Biochemist: A cysteine, the first in a Cys-X-X-Cys-His motif, sits in a loop at this site on a Tll0287-like domain-containing protein from Pseudomonadota.

The target sequence is: MTKKASFITAIIACLPLTPALSANLDTHSKEGVDIIKKFSDTLKGELQSAMKSGGPINAVGVCNIKMPELTSSASSGAWTVSRTSLKLRNPKNKPDTWELKTLKMFEEKKAEGTPADKLAYAEVLDVDGKKVFRIMKAIPTGEVCMNCHGPALNPEVSKKLYELYPDDKARGFNIDDIRGAFSLKKQL

The starting minibinder is: MTSQEKVFAFFDEMMEKDLSSREIRKEFKKYLKRNATSEEERKEMKRYKNDYIAVQDIWFFNN

Computed backbone of the complex, before any changes:
Amino acid sequence: MTKKASFITAIIACLPLTPALSANLDTHSKEGVDIIKKFSDTLKGELQSAMKSGGPINAVGVCNIKMPELTSSASSGAWTVSRTSLKLRNPKNKPDTWELKTLKMFEEKKAEGTPADKLAYAEVLDVDGKKVFRIMKAIPTGEVCMNCHGPALNPEVSKKLYELYPDDKARGFNIDDIRGAFSLKKQL
Amino acid sequence: MTSQEKVFAFFDEMMEKDLSSREIRKEFKKYLKRNATSEEERKEMKRYKNDYIAVQDIWFFNN
């Protein structure tokens, strides 16, 4: 009578990683991380330039004008670059099914003790018979505003942000909470 | 330099360093101690830091 003591080595649906497949995953992941870094550095530089030109109000306006082009430029070739979050300010960043599952896994790993800035996940998916590489990298709250509301801001900045984002749900973060993630796809 | 200019100079300096959020917060506390000339300026600089970070969140998430 076999009550399967199961050991089961996780050889499930996906084939075991061969050295060649594992190397390809590592190569795509490294490329994706480099794109994330380049995009992040570009955003920081453009933000600083806009802040110097006319302060916070100007920088919000410049973001609305430039962000589509900056995102498109980062999404060159076979790559698509986006951001997503469980707590949205902009509904366009709503996670898809894979992103939602990955964000929940990041929350679980963080609860188990992994720092938010160490959370990344990548895999190759089969979407309608085509291979797609996906990678997500968590963004900890400490690189974004923990208190972006009310009397913590200058009054004119607070007023402008409420005008632009009246339904803002991005609240209640502490340092090292997961603010969201970079989400990249590469058509293979 | 105005309080705002001091804070923007701080972030210009931090951009060139690959620092964690905890490290940046620690550096800002030191920067306040060295560069704020009164308790009022210290409060103003903290408020401009919050403005900067709020706009940075919009840039990173457009959220």

How do they meet?

Structural biologist: Mainly through the binder's third helix, which lies between target helices and the loop carrying that cysteine, Cys145. Every structure and binding effect here comes from a prediction model, so treat each as a plausible guess that has not been measured.

Biochemist: Take Y52L. The binder's Tyr52 rests against target Leu47 and Met51.

Structural biologist: It is predicted to be neutral, so the starting design remains the baseline, the best so far on which each new design is built. Leucine keeps Met51 and loses Leu47, suggesting that a smaller hydrophobic side chain suffices here.

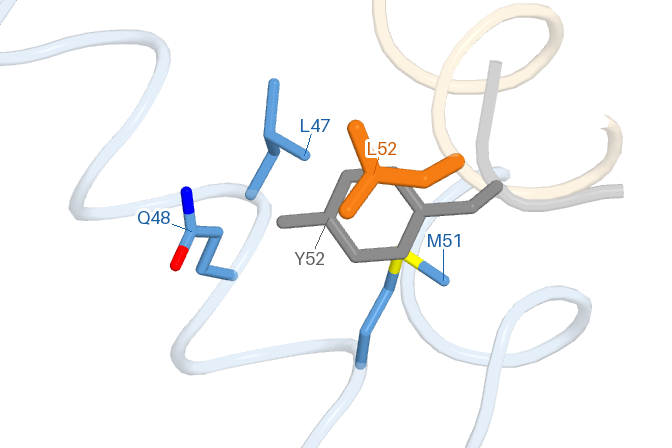
Y52L beside target Leu47, Gln48 and Met51, with the old side chain gray, the new one orange and target residues blue. Throughout, dashed lines are the polar contacts of just the one model drawn; the description keeps to bonds found in a majority of the models.

Biochemist: What about A54M with D57G? Ala54 only grazes target Cys148, Leu153 and Leu161, while Asp57 touches Val144 and forms salt bridges with Arg89 and Arg179.

Structural biologist: The calculation strongly disfavors the pair and finds no reliable binding arrangement. Methionine may crowd the target, while glycine removes the charge pairing and could loosen the helix.

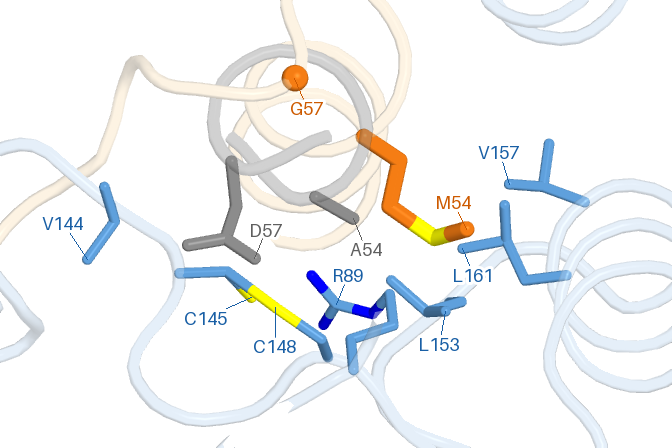
A54M and D57G, overlaid on the earlier pose, near target Arg89, Val144, Cys148 and Leu153.

Biochemist: And Q56R with D57N? Gln56 leans on target Leu47, and Asp57 has its arginine partners.

Structural biologist: This design ranks far lower, and its placement is uncertain. Asparagine resembles aspartate in shape but lacks the charge, and the added arginine may be unwelcome near an already positive patch.

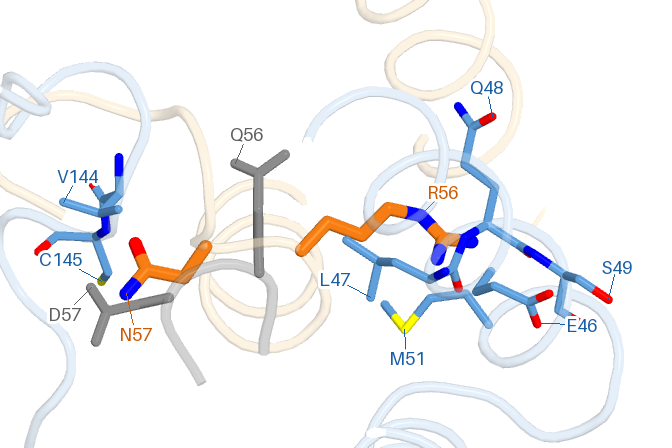
Q56R and D57N, overlaid on the earlier pose, near target Leu47, Met51 and Val144.

Biochemist: How does W59S fare? Trp59 nestles among target Glu46, Leu47, Ala59, Val62, Cys63 and Met67, and hydrogen-bonds to the Ala59 backbone.

Structural biologist: By the model, it is much less likely to bind, and no convincing complex emerges. Small, polar serine presumably leaves this largely hydrophobic pocket unfilled.

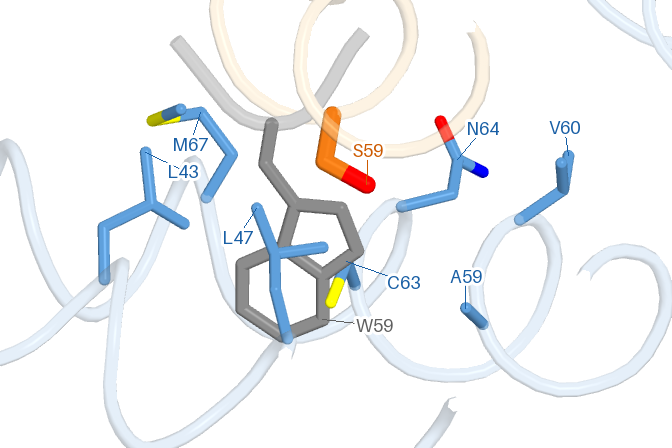
W59S among target Leu47, Ala59, Cys63 and Met67.

Biochemist: Consider Q56N with D57F, replacing the residues that meet target Leu47 and the arginines.

Structural biologist: They are predicted to be strongly deleterious, leaving the binder without a dependable position. Every design lacking Asp57 has dropped sharply, which points to its negative charge, although each also carries a second substitution.

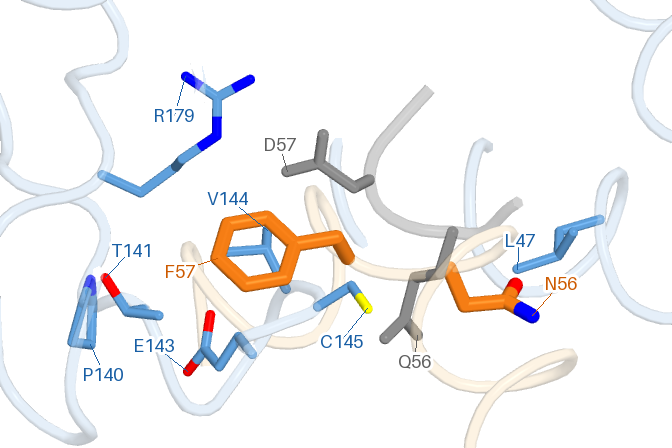
Q56N and D57F, overlaid on the earlier pose, near target Leu47, Val144 and Arg179.

Biochemist: What happens with F8Y and W59F? Phe8, in the binder's first helix, touches target Met51, Gly55 and Pro56, and Trp59 fills its pocket.

Structural biologist: The ranking hardly moves, and the baseline stands. Tyr8 retains only Met51. Phe59 gives up tryptophan's hydrogen bonds but still meets target Glu46, Leu47, Ala59 and Cys63, so a smaller aromatic ring seems adequate.

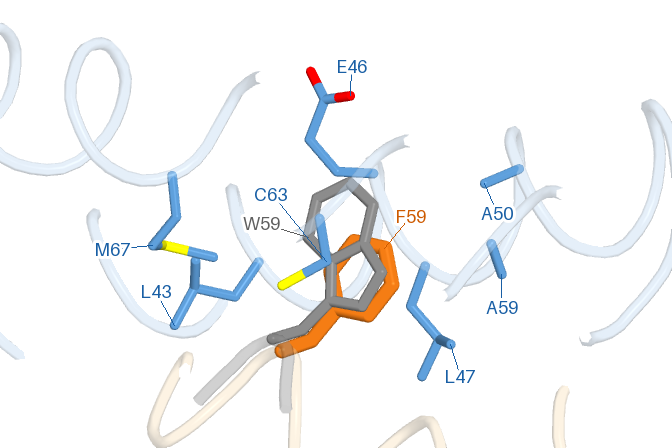
W59F among target Glu46, Leu47, Ala59 and Cys63.

Biochemist: Now V55W with I58N. Val55 sits against target Leu47, Pro56, Ala59 and Val60, and Ile58 against Cys63, Leu161 and Tyr165.

Structural biologist: That combination is heavily disfavored by the calculation, which cannot place the binder with confidence. Tryptophan is probably too large for valine's niche, and asparagine may be too short to cover the surface under Ile58.

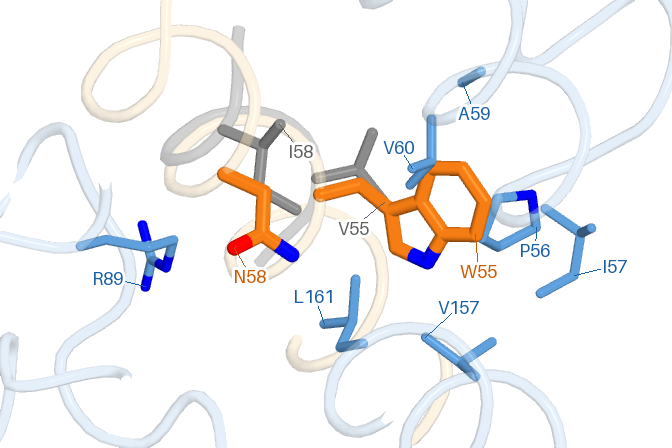
V55W and I58N, overlaid on the earlier pose, near target Pro56, Ala59, Val60 and Leu161.

Biochemist: And R47F with N62F? The binder's Arg47 lies along target Leu153 and Asn154, hydrogen-bonding to the Pro151 and Leu153 backbone. Asn62 merely brushes target Asn64, Asn90, Asn93 and Tyr165.

Structural biologist: The design ranks much lower, with no trustworthy arrangement. Phenylalanine cannot supply arginine's hydrogen bonds, and a bulky ring may suit the polar surroundings of position 62 poorly.

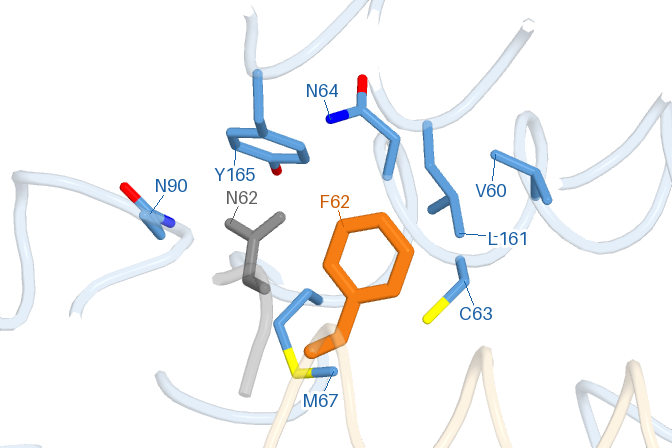
N62F near target Asn64, Met67, Asn90 and Tyr165.

Biochemist: Suppose W59F comes with N62G, changing the pocket tryptophan and that loosely engaged asparagine.

Structural biologist: The calculation favors this design, and it becomes the baseline. Phe59 sits as it did alongside F8Y, while the Gly62 backbone hydrogen-bonds to target Asn90 and Tyr165. Glycine's flexibility may let the tail settle closer, though neither substitution appears alone.

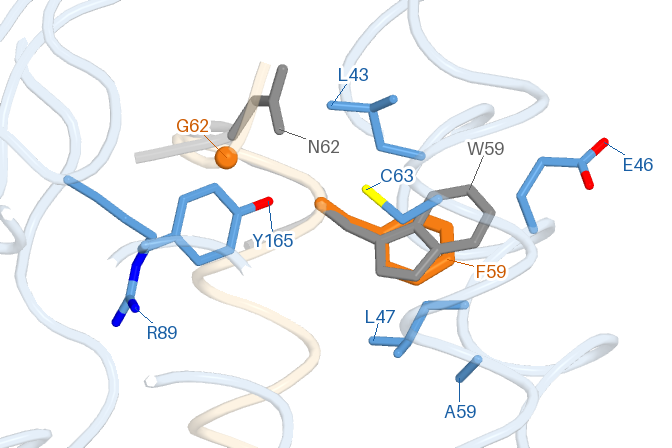
W59F and N62G with target Leu47, Cys63, Arg89 and Tyr165.

Biochemist: What of M15R with I58P? In this baseline, Met15 touches target Gln48, and Ile58 meets Cys63, Arg89, Leu161 and Tyr165.

Structural biologist: Binding is far less likely, by the model, and the orientation is unresolved. Proline could distort the helix that carries most of the interface, although Arg15 may contribute.

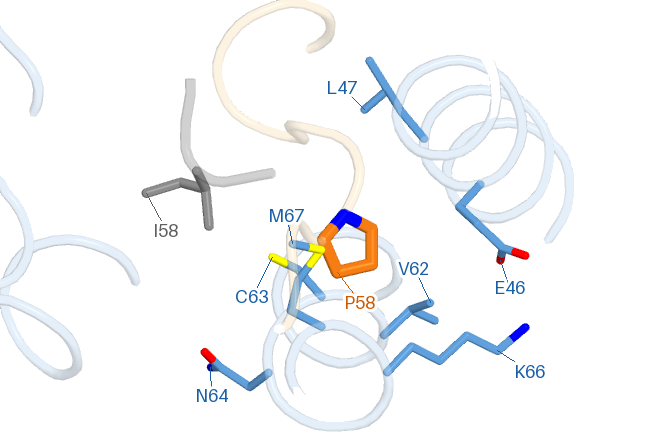
I58P, overlaid on the earlier pose, near target Leu47, Val62, Cys63 and Met67.

Biochemist: How about S21P with F60M? Ser21 hydrogen-bonds to the target's Thr141 backbone and touches Ile175. Phe60 lies against Leu43, Lys44 and Phe182, its backbone bonded to Arg83.

Structural biologist: The predicted effect is neutral, so neither is kept for now. Pro21 spreads over target Pro140, Thr141, Gly142 and Ile175. Met60 holds Leu43, Phe182 and the Arg83 bond and reaches Ile139, so a flexible hydrophobic chain can apparently replace the ring.

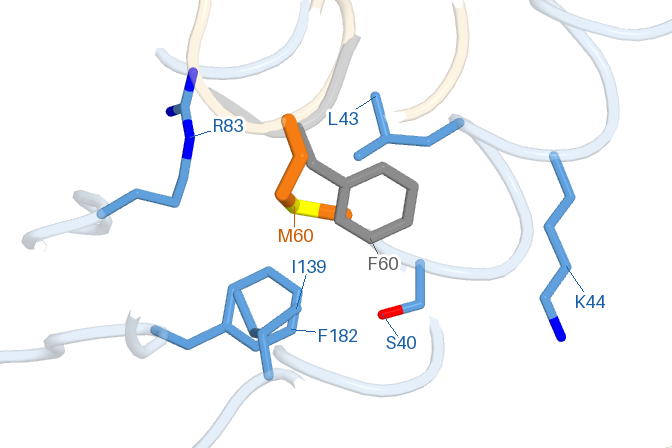
F60M among target Leu43, Arg83, Ile139 and Phe182.

Biochemist: Take R47H with D51R. Arg47 rests on target Leu153 and Asn154, while Asp51 touches Pro56 and Val157 and hydrogen-bonds to the side chain and backbone of Asn154.

Structural biologist: These are predicted to be highly deleterious. His47 only skims target Ala152, and Arg51 keeps just Pro56. Losing the hold on the Asn154 loop is the likely cost, since arginine cannot accept hydrogen bonds as aspartate does.

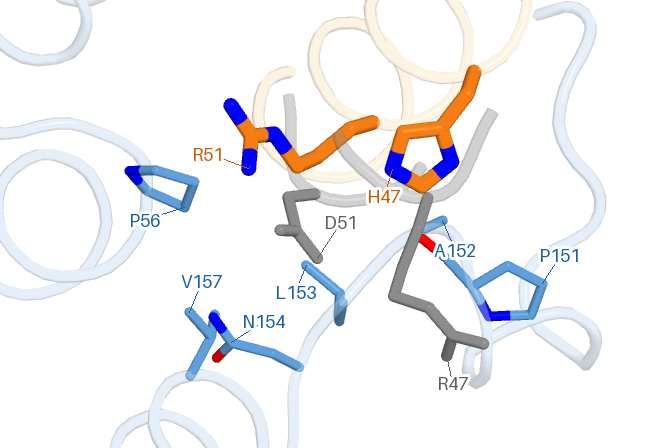
R47H and D51R near target Pro56, Ala152, Leu153 and Asn154.

Biochemist: And I58K with F61S? Ile58 still meets target Cys63, Arg89, Leu161 and Tyr165. Phe61 contacts Arg83, Ile139, Arg179 and Gly180, with a backbone hydrogen bond to Asn93.

Structural biologist: This design ranks higher, and both substitutions enter the baseline. Lys58 keeps target Leu161 and Tyr165 and forms a salt bridge with Asp168, while Ser61 touches only Arg179. The new charge pair may outweigh lysine's closeness to the positive Arg89 and Arg179, and serine may give the tail room, as Gly62 now bonds to target Asn93.

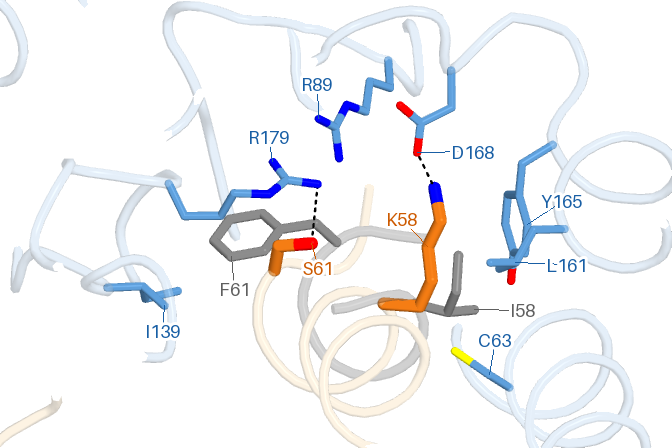
I58K and F61S with target Arg89, Tyr165, Asp168 and Arg179.

Biochemist: What does S21P do by itself? Ser21 still has its bond to target Thr141 and its contact with Ile175.

Structural biologist: On this baseline it is predicted to be beneficial, and it is carried forward. Pro21 trades those interactions for packing against target Pro140 and Thr141. It starts the binder's second helix, where proline can add rigidity without breaking the helix. The earlier neutral result may reflect the accompanying F60M or the different baseline.

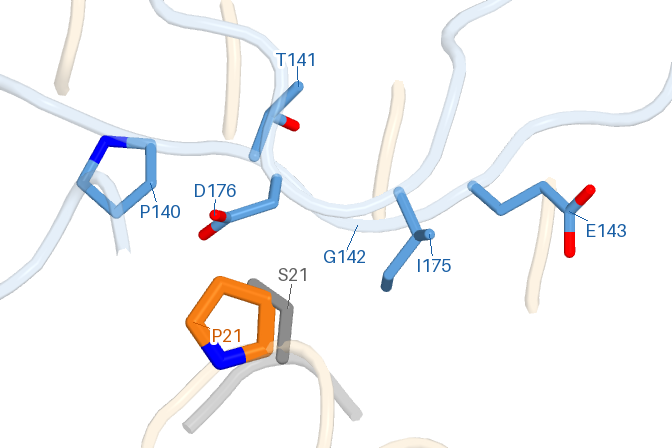
S21P beside target Pro140, Thr141, Gly142 and Ile175.

Biochemist: Then Q56Y with F60M? Gln56 touches target Leu47, and Phe60 now lies against Ser40, Leu43 and Lys44, still bonded to Arg83.

Structural biologist: The model finds this design more likely to bind, making it the new baseline. Tyr56 covers target Lys44 as well as Leu47, Met60 keeps phenylalanine's partners, and the binder's Lys49 gains a salt bridge with target Glu143. The broader tyrosine may pack better against the target helix, but its share cannot be separated from methionine's.

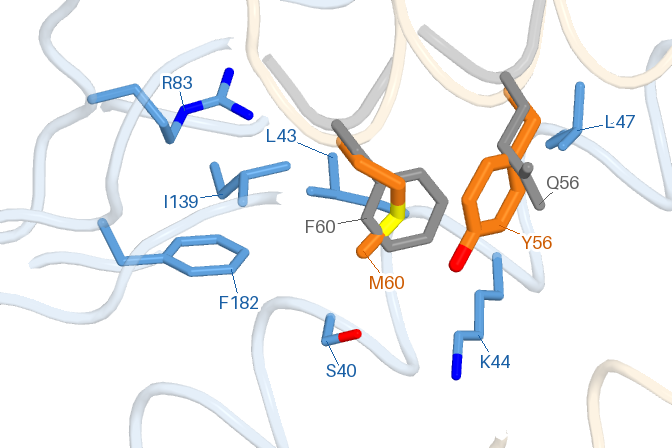
Q56Y and F60M with target Ser40, Leu43, Lys44 and Leu47.

Biochemist: Which design comes out best overall?

Structural biologist: That one, carrying S21P, Q56Y, I58K, W59F, F60M, F61S and N62G. It ranks far higher than the start, and its interface is predicted with confidence.

Its sequence is: MTSQEKVFAFFDEMMEKDLSPREIRKEFKKYLKRNATSEEERKEMKRYKNDYIAVYDKFMSGN

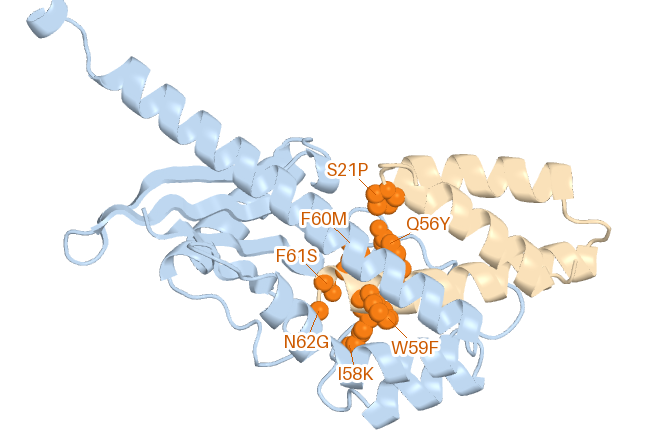
The final complex, with the target pale blue, the binder pale orange and side chains that differ from the start as orange spheres.

Biochemist: So what does this target want from a binder?

Structural biologist: The predictions favor a helix with a hydrophobic face. That means a compact residue at binder position 55, an aromatic ring at 59 for the pocket by target Leu47 and Cys63, and tyrosine at 56 with methionine at 60 along target Lys44.

Around that face, they favor binder Asp51 and Arg47 at the target's Asn154 loop, Asp57 near target Arg179, and Lys58 reaching target Asp168. Small residues suit binder positions 61 and 62, and proline suits 21.

The clearest thing to avoid is a small polar residue at 59. Removing the aspartate at 51 or 57, replacing Arg47, adding bulk at 54, 55 or 62, and putting proline at 58 also look unfavorable, though that evidence comes only from paired substitutions.